Tuning a minibinder against radial spoke head 1

The surface that the binder covered on radial spoke head 1, from Thoracicalcarea, was a run of β-strands and their connecting loops. Tyrosine, phenylalanine and tryptophan side chains lay across it, interspersed with aliphatic, polar and acidic residues. The 76-residue minibinder met this surface mainly with its first two helices. All structures and binding effects described here were computed, and none was measured.

Target sequence, possibly a single domain of the protein: MIEQRPGEKTGEAEFHFPNGDSYSGGYKIWPEEKIKSYGIMRHGEGTYTTQDGGRYSGDWMEDCLEGQVTIQYPDGSSFEGTLQDGHYSGPGRYRFPDGSYFEGSFVGSQVTGQGIWVDAEGQQWRGEFAPDKALSLRFKHNL

Starting binder sequence: VSEEELEEVEKLFSQLMKILYKYPFGDDGEIDGKLMIYVIKLAPEIKNDEISEEKREKKIKILREILEALKKLYGR

Predicted starting complex, target first:
């Protein structure tokens, strides 16, 4: 259950910021009595686009991207998965610009459990990742 | 790839992952995750028999440089 502040309103719009960034999606506003103006936050489904080419899409919770997300980084890499408190969390896939990718699970942005690295040619490398284990990647047989 | 290169890559990978699990970068979790994934990427690339020895040595050098940088950052 999410509790709303008195006077809170929501909507959807496109915002263009002085630094060249933009946001398209849900927002909410409420009066800020300390500064006698309105608070505004990204809230709901939306996409934040940075001037240098990044895109951050998913569900926004009071300016924080939480839950299922799709991120395209300026360098051409991307992430598809879950964020919690600004960290990769749960299942996710990170793709490099060359088309290779890692798919696995995260806790606090650290890789944990079973994971698969797939190179640009489609060859698979499987590993188990944990702080207290000897780590190695093994080539998975492709048929 | 040579036996010596395989041994070095496994040692570098183990040392790097150990440091990365122990010393997260703090406030920017995306950087922590991207670095760990990049290290996970380099190891199978080095082991790929289809790349040239020049490319393989370049990737091993990158792993060494990352390890040295992390050791300096954490003072150990």
């Amino acid at each position: 259950m999410i509790e709303q502040r008195p006077g809170e309103k929501t909507g959807e719009a496109e915002f263009h910021f002085p630094n060249g960034d933009s946001y398209s999606g849900g927002y909410k506003i409420w009066p800020e009595e300390k500064i006698k103006s309105y608070g505004i936050m990204r809230h709901g489904e939306g996409t934040y686009t940075t001037q240098d080419g990044g895109r951050y899409s998913g569900d926004w919770m009071e300016d924080c991207l939480e839950g299922q997300v799709t991120i395209q980084y300026p360098d051409g890499s991307s992430f598809e998965g879950t964020l919690q408190d600004g960290h990769y969390s749960g299942p996710g896939r990170y793709r490099f610009p060359d088309g290779s990718y890692f798919e696995g699970s995260f806790v606090g942005s650290q890789v944990t459990g079973q994971g698969i690295w797939v190179d640009a040619e489609g060859q698979q490398w499987r590993g188990e990742f944990a702080p207290d284990k000897a780590l190695s990647l093994r080539f998975k047989h492709n048929l | 790839v040579s036996e010596e290169e395989l041994e070095e890559v496994e040692k570098l990978f183990s040392q790097l992952m150990k440091i990365l699990y122990k010393y997260p970068f703090g406030d920017d979790g995306e950087i922590d995750g991207k670095l760990m994934i990049y290290v996970i990427k380099l190891a199978p690339e080095i082991k790929n028999d289809e790349i040239s020895e020049e490319k393989r040595e370049k990737k091993i050098k990158i792993l060494r440089e990352i390890l040295e940088a992390l050791k300096k950052l954490y003072g150990r």

Each mutant was made from the best binder so far, called the incumbent.

Mutant 1. E30D, K34F, Y38K and I40L all fell in helix 2. Binder E30 had touched target Y73, K34 target Y73 and Y94, Y38 target F96, and I40 target F102, V111 and F129. Following these mutations, the complex showed greatly impaired predicted binding. No reliable bound structure emerged, so the loss could not be traced to any one change.

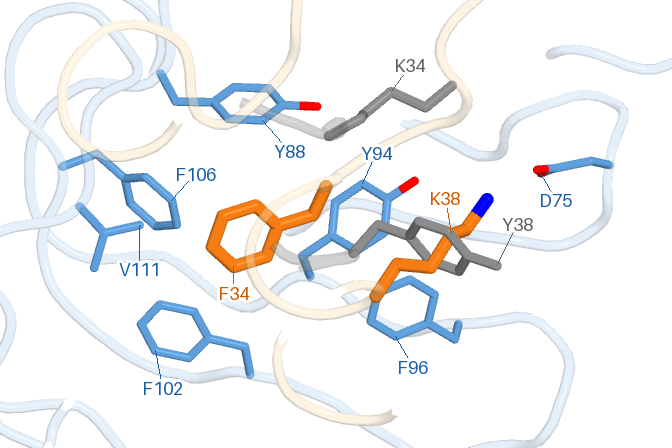
K34F and Y38K near target Y88, Y94 and F96, with old side chains in gray, new ones in orange and target residues in blue. Dashes in these pictures mark polar contacts in a single prediction; the discussion ignores those that don't recur across predictions.

Mutant 2. P44A replaced a helix 2 proline that lay against target W117, W125 and L137. Modelled engagement improved, and this mutant became the incumbent. The alanine kept both tryptophans but not L137, while binder E45 gained target W117 and binder I40 lost target V111. Proline lacks the amide hydrogen used in helical hydrogen bonds, so alanine probably let the helix settle more comfortably against the two rings.

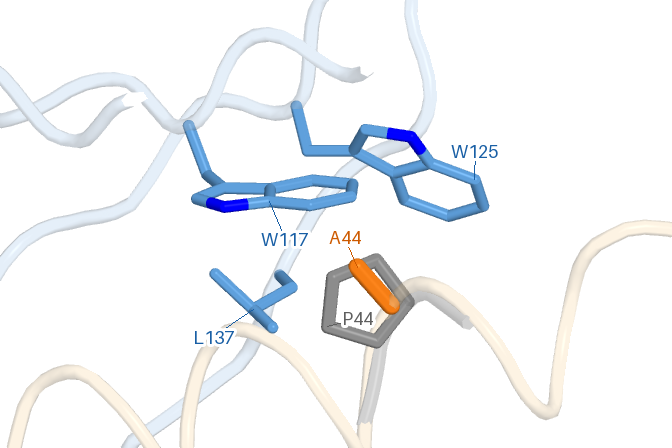
P44A beside target W117, W125 and L137.

Mutant 3. M36I altered a helix 2 residue resting on target Q110 and V111. Against the target, it was predicted to perform far worse than the incumbent. Isoleucine touched the same two residues, and binder F13 lost a contact with target L137. These contacts explained little, though a side chain branched at its β-carbon may have suited the helix less well than flexible methionine.

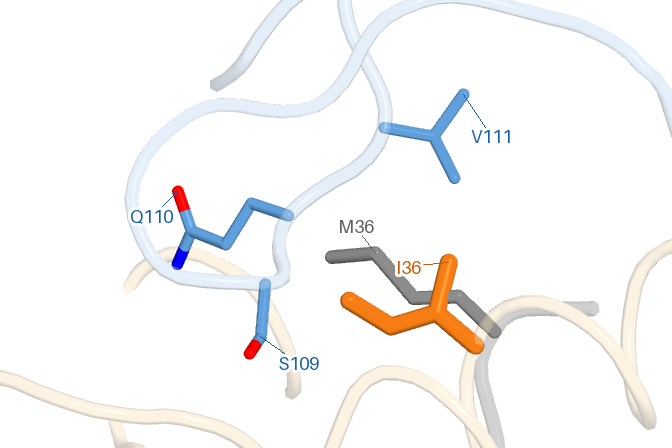
M36I beside target S109, Q110 and V111.

Mutant 4. E10P and Y21A in helix 1 accompanied G33L and K34R in helix 2. Binder E10 and G33 had only grazed the target, and K34 had lain on target Y73 and Y94. Binder Y21 had nestled against target Q110, A130 and P131, hydrogen bonding to Q110 and the backbone of V111 and A130. Set against the incumbent, this mutant was a much weaker predicted binder. It could not be placed with confidence. Removing the tyrosine and putting proline in a helix were both plausible causes.

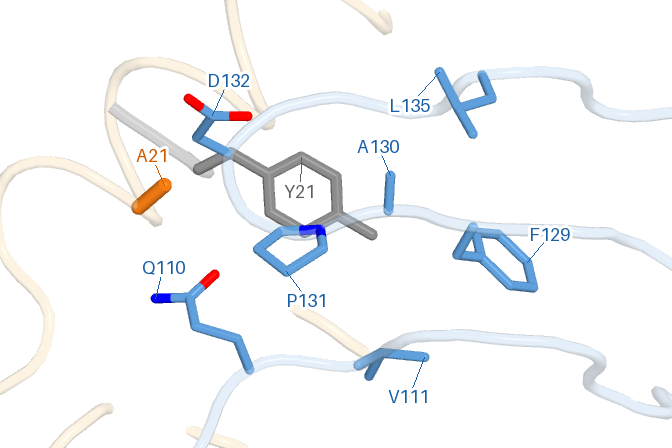
Y21A amid target Q110, V111, A130 and P131.

Mutant 5. A43V enlarged a helix 2 residue that just brushed target L137. The computed result was an improvement, and the new incumbent carried both A43V and P44A. Valine now sat firmly against L137, suggesting that its added methyl groups filled a small hydrophobic gap. Binder F13 lost target L137 here too, so that contact seemed dispensable.

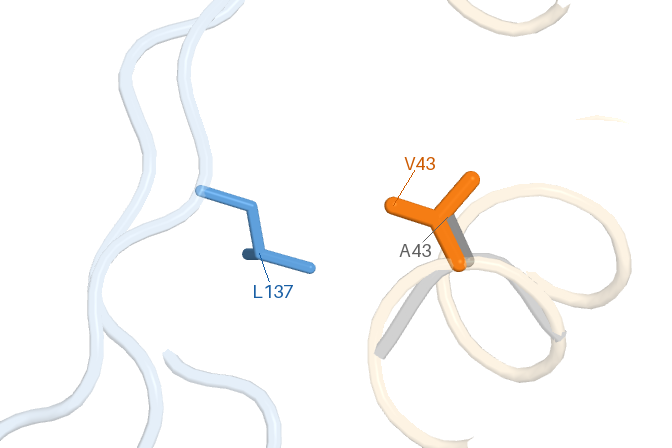
A43V next to target L137.

Mutant 6. I40M changed a helix 2 residue seated among target F102, F129 and L137. Incorporating it was expected to reduce affinity sharply. The modelling found no dependable pose. Since methionine is also hydrophobic, this patch probably selected for shape, preferring compact isoleucine to a longer, more mobile chain.

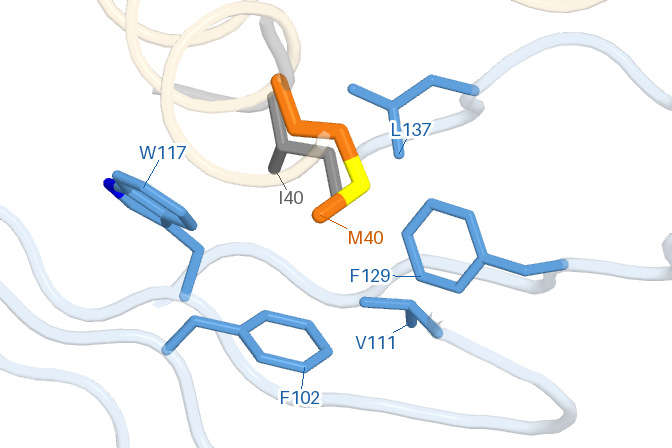
I40M among target F102, V111, F129 and L137.

Mutant 7. E10R, F13V, E30Y and K34R spanned both helices. Binder E10 had grazed target L135 and F13 had rested on it, while E30 had met target Y73 and Y88, and K34 target Y73 and Y94. After these mutations, predicted binding was severely impaired. Arginine kept the lysine's partners, but the other three new residues made no lasting contact. The binder's backbone also lost hydrogen bonds from Y21 to target Q110 and from G29 and G33 to target S109. The damage may have been cumulative.

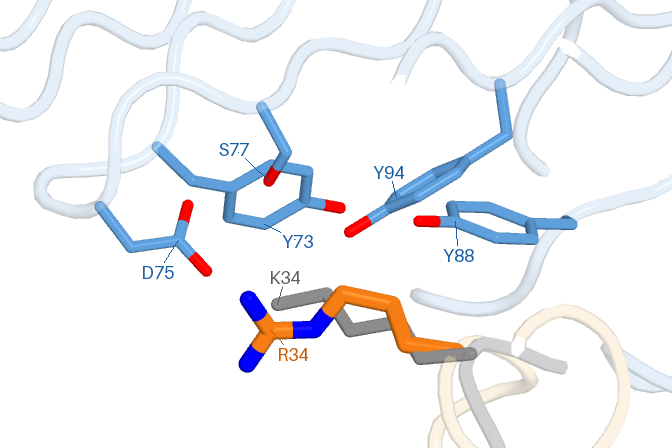
K34R near target Y73, Y88 and Y94.

Mutant 8. F13N, Y21H, K41F and K47P came together. In helix 1, F13 had touched target L135, and Y21 the target loops bearing Q110 and A130. In helix 2, K41 had lain on target F96 and W117 with a salt bridge to D98, and K47 had touched target W125 while hydrogen bonding to the backbone of L137. Modelled engagement fell far below the incumbent's. No trustworthy pose remained, perhaps because several polar anchors were replaced at once.

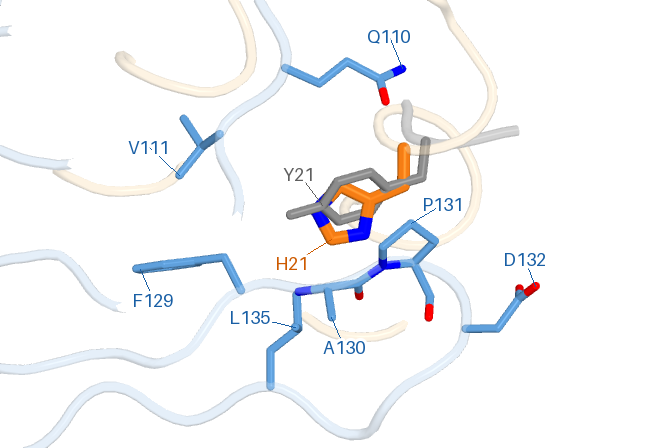
Y21H, with the mutant laid onto the earlier design's pose, near target Q110, V111, A130 and P131.

Mutant 9. G33M added a side chain to helix 2 where glycine had shared a backbone hydrogen bond with target S109. It was predicted to perform about on par with the incumbent and was not kept. Methionine reached target F79, Y88, Y94 and F106, and binder F13 gained target S136. However, the bonds from binder positions 29 and 33 to target S109 disappeared, as did the salt bridge from binder K41 to target D98. New packing and lost polar contacts may have roughly cancelled.

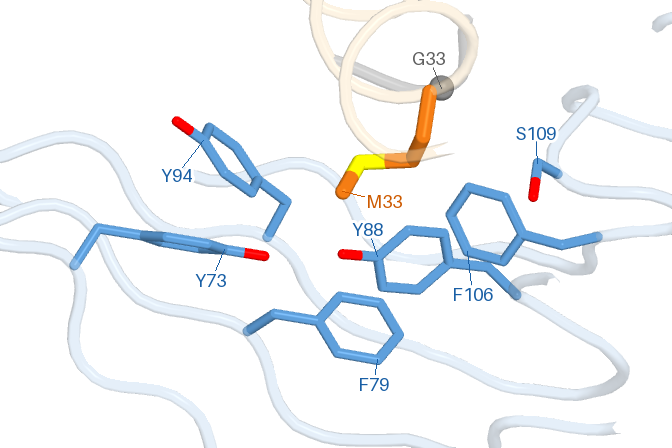
G33M among target F79, Y88, Y94, F106 and S109.

Mutant 10. K34E reversed the charge of the helix 2 residue lying on target Y73 and Y94. Compared with the incumbent, it was computed to be a far weaker binder. Glutamate kept Y94 but traded Y73 for packing and a hydrogen bond with target Y88. Binder E30 lost both its tyrosine partners, and binder G29 its bond to target S109. The new hydrogen bond apparently did not repay the disturbance around it.

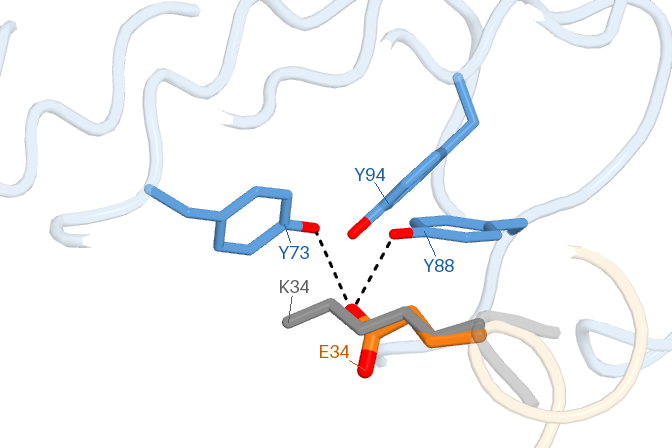
K34E beside target Y73, Y88 and Y94.

Mutant 11. F13Y, K34N, I40V and A44L changed four packing residues. Binder F13 had met target L135, K34 target Y73 and Y94, I40 target F102, F129 and L137, and A44 target W117 and W125. The prediction was a large regression from the incumbent. No convincing complex was obtained. Valine might have left a cavity, or leucine crowded the tryptophans, but neither was tested alone.

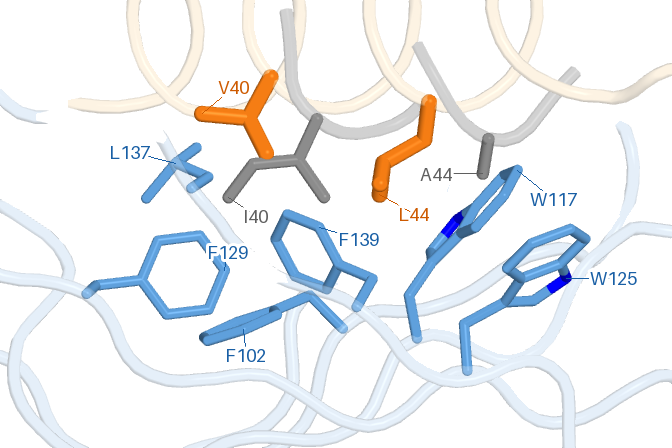
A44L and I40V near target F102, W117, W125 and F129.

Mutant 12. E30W replaced the glutamate early in helix 2 that leaned on target Y73 and Y88. Introducing it was expected to reduce affinity. Tryptophan found no stable partner, although binder F25 picked up target H87. The bulky ring presumably could not lie where glutamate had, a reminder that nearby aromatics do not guarantee stacking.

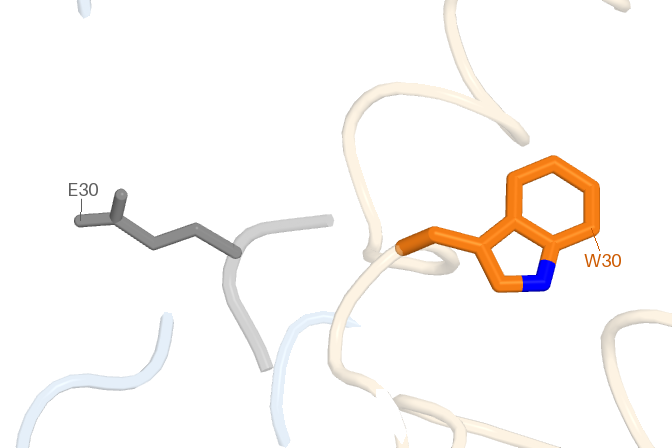
E30W, with the old binder laid onto the new pose and no target residue close enough to be drawn.

Mutant 13. K34N put a short, neutral residue in place of the lysine on target Y73 and Y94. Following this mutation, the complex showed much poorer predicted binding. Like glutamate, asparagine left Y73 and hydrogen bonded to target Y88, with the same losses at binder G29 and E30, while binder F25 gained target H87. The resemblance suggested that the trouble in both cases was losing lysine's reach or positive charge.

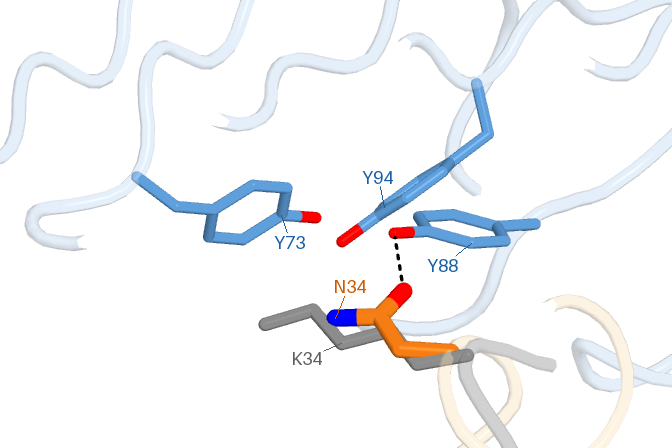
K34N beside target Y73, Y88 and Y94.

Mutant 14. Y21I replaced the helix 1 tyrosine that fitted against target Q110, A130 and P131 and bonded to the backbone of V111 and A130. In the prediction it fared far worse than the incumbent. Its placement on the target was uncertain. Isoleucine offers neither a flat ring nor a hydroxyl, so hydrophobic bulk alone seemed insufficient here.

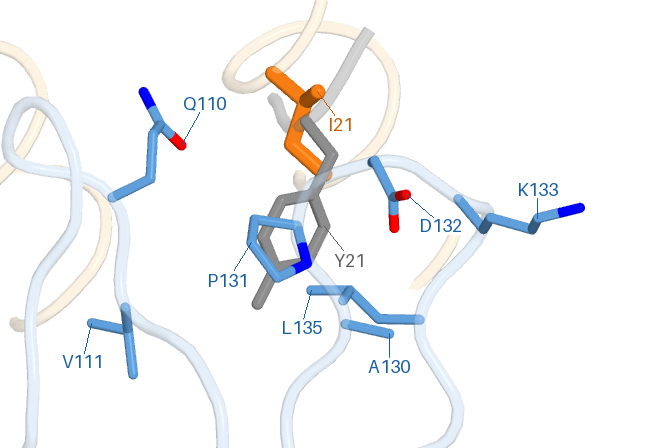
Y21I near target Q110, V111, A130 and P131.

Mutant 15. Y21H put a smaller ring at the same site, where tyrosine had linked the backbone of target V111 and A130. Set against the incumbent, it was a much weaker predicted binder. Histidine touched target Q110 and P131 and hydrogen bonded to Q110, but both links to V111 and A130 were gone. Binder G33 and I40 also lost contacts, while F13 and A44 gained some. Histidine was probably too short to reach where the tyrosine hydroxyl had.

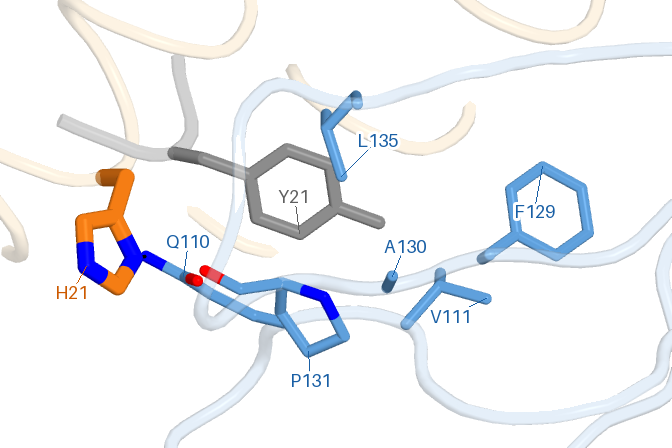
Y21H amid target Q110, V111, A130 and P131.

Mutant 16. K41H changed the helix 2 lysine that crossed target F96 and W117 to pair with D98. The computed result was a steep decline from the incumbent. No pose could be assigned reliably. Histidine is shorter and mostly uncharged at neutral pH, so it likely could not combine the same packing with a salt bridge.

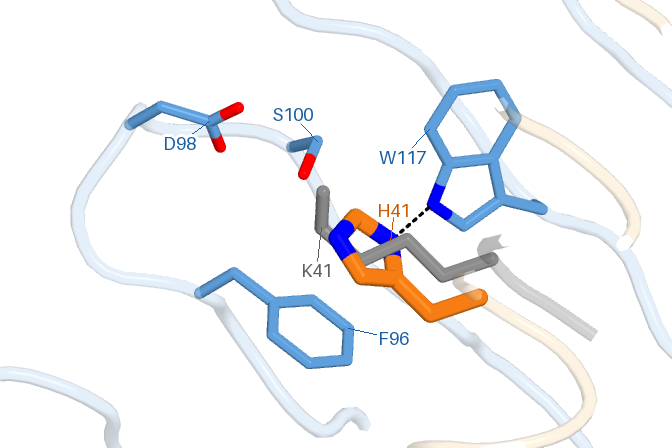
K41H near target F96, D98, S100 and W117.

Mutant 17. G29H, in the loop before helix 2, joined K34V, A44Y and K47Y. Binder G29 had bonded to target S109, K34 had touched target Y73 and Y94, A44 target W117 and W125, and K47 target W125 and the L137 backbone. Incorporating the set was expected to lower affinity greatly. Binder H29 met target H87, V34 kept only target Y94, and Y47 moved to target F139. Binder Y44 retained both tryptophans and added target F139 and a hydrogen bond to the G127 backbone. Losing target Y73 and the bonds to S109 and L137 may have outweighed these gains.

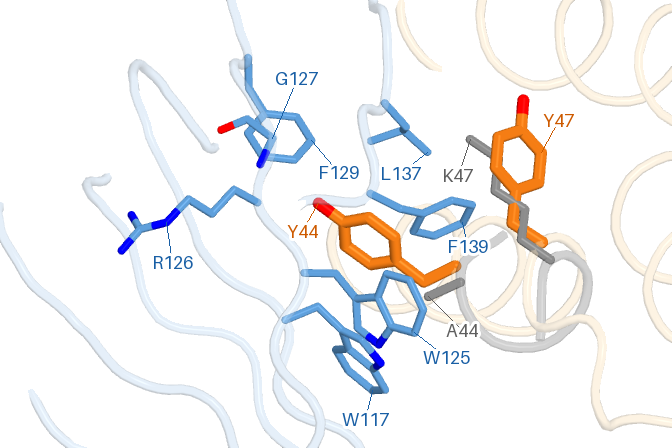
A44Y and K47Y near target W117, W125, G127 and F139.

Mutant 18. D32H, G33M, K41R and K47L ran along helix 2. Binder D32 had grazed target S109 and G33 had bonded to it. Binder K41 had engaged target F96, W117 and D98, and K47 target W125 and the L137 backbone. Modelled engagement improved, and all four mutations entered the incumbent. Binder H32 remained peripheral, M33 lay against target F79, Y88, Y94 and F106, and L47 kept only target W125. Binder R41 preserved the lysine's contacts and added a hydrogen bond to target S100. Elsewhere, binder F13 gained target F129, I40 regained target V111, and E45 no longer sat near the like charge of target D98. The bonds to target S109 were lost, along with binder Y38's contact with target F96. Because G33M alone had made little difference, the gain presumably needed at least one companion, perhaps arginine holding the salt bridge while methionine packed.

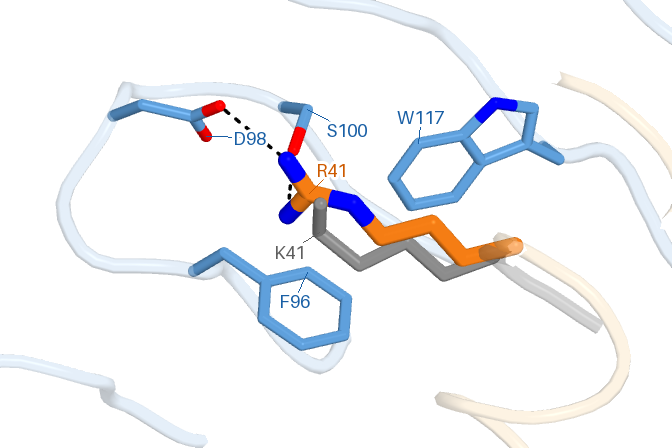
K41R beside target F96, D98, S100 and W117.

Mutant 18 was the best design overall, carrying D32H, G33M, K41R, A43V, P44A and K47L. It was predicted to bind far better than the starting design, and its interface was modelled with confidence.

Final binder sequence: VSEEELEEVEKLFSQLMKILYKYPFGDDGEIHMKLMIYVIRLVAEILNDEISEEKREKKIKILREILEALKKLYGR

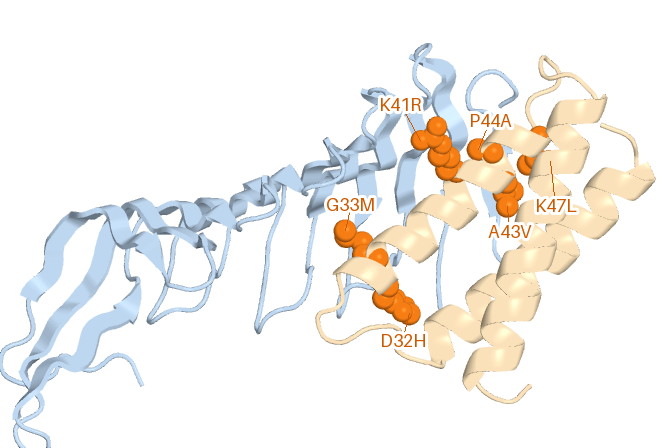
The whole final complex, with the target in pale blue, the binder in pale orange and side chains that differ from the start as orange spheres.

The predictions favored a binder that laid mostly aliphatic side chains from helix 2 across the target's aromatic strands. Binder I37, which was never varied, covered target Y94, F96, F102 and F106, and binder I40 covered target F102, V111, F129 and L137. Around them, the preferred binder residues were methionine at 36, valine at 43 against target L137, and a small, helix-friendly alanine at 44 against the tryptophans. Methionine at 33 and leucine at 47 were favored only as part of a combination.

The predictions also favored three binder residues that combined reach with a polar tip. Tyrosine at 21 tied helix 1 to the backbone of two target loops, lysine at 34 lay across target Y73 and Y94, and a long, positive side chain at 41 reached over target F96 and W117 to D98. The changes to avoid were shorter residues at those three positions, isoleucine at 36, methionine at 40 and tryptophan at 30. Across this surface, side-chain length and shape appeared to matter more than simply adding aromatic bulk.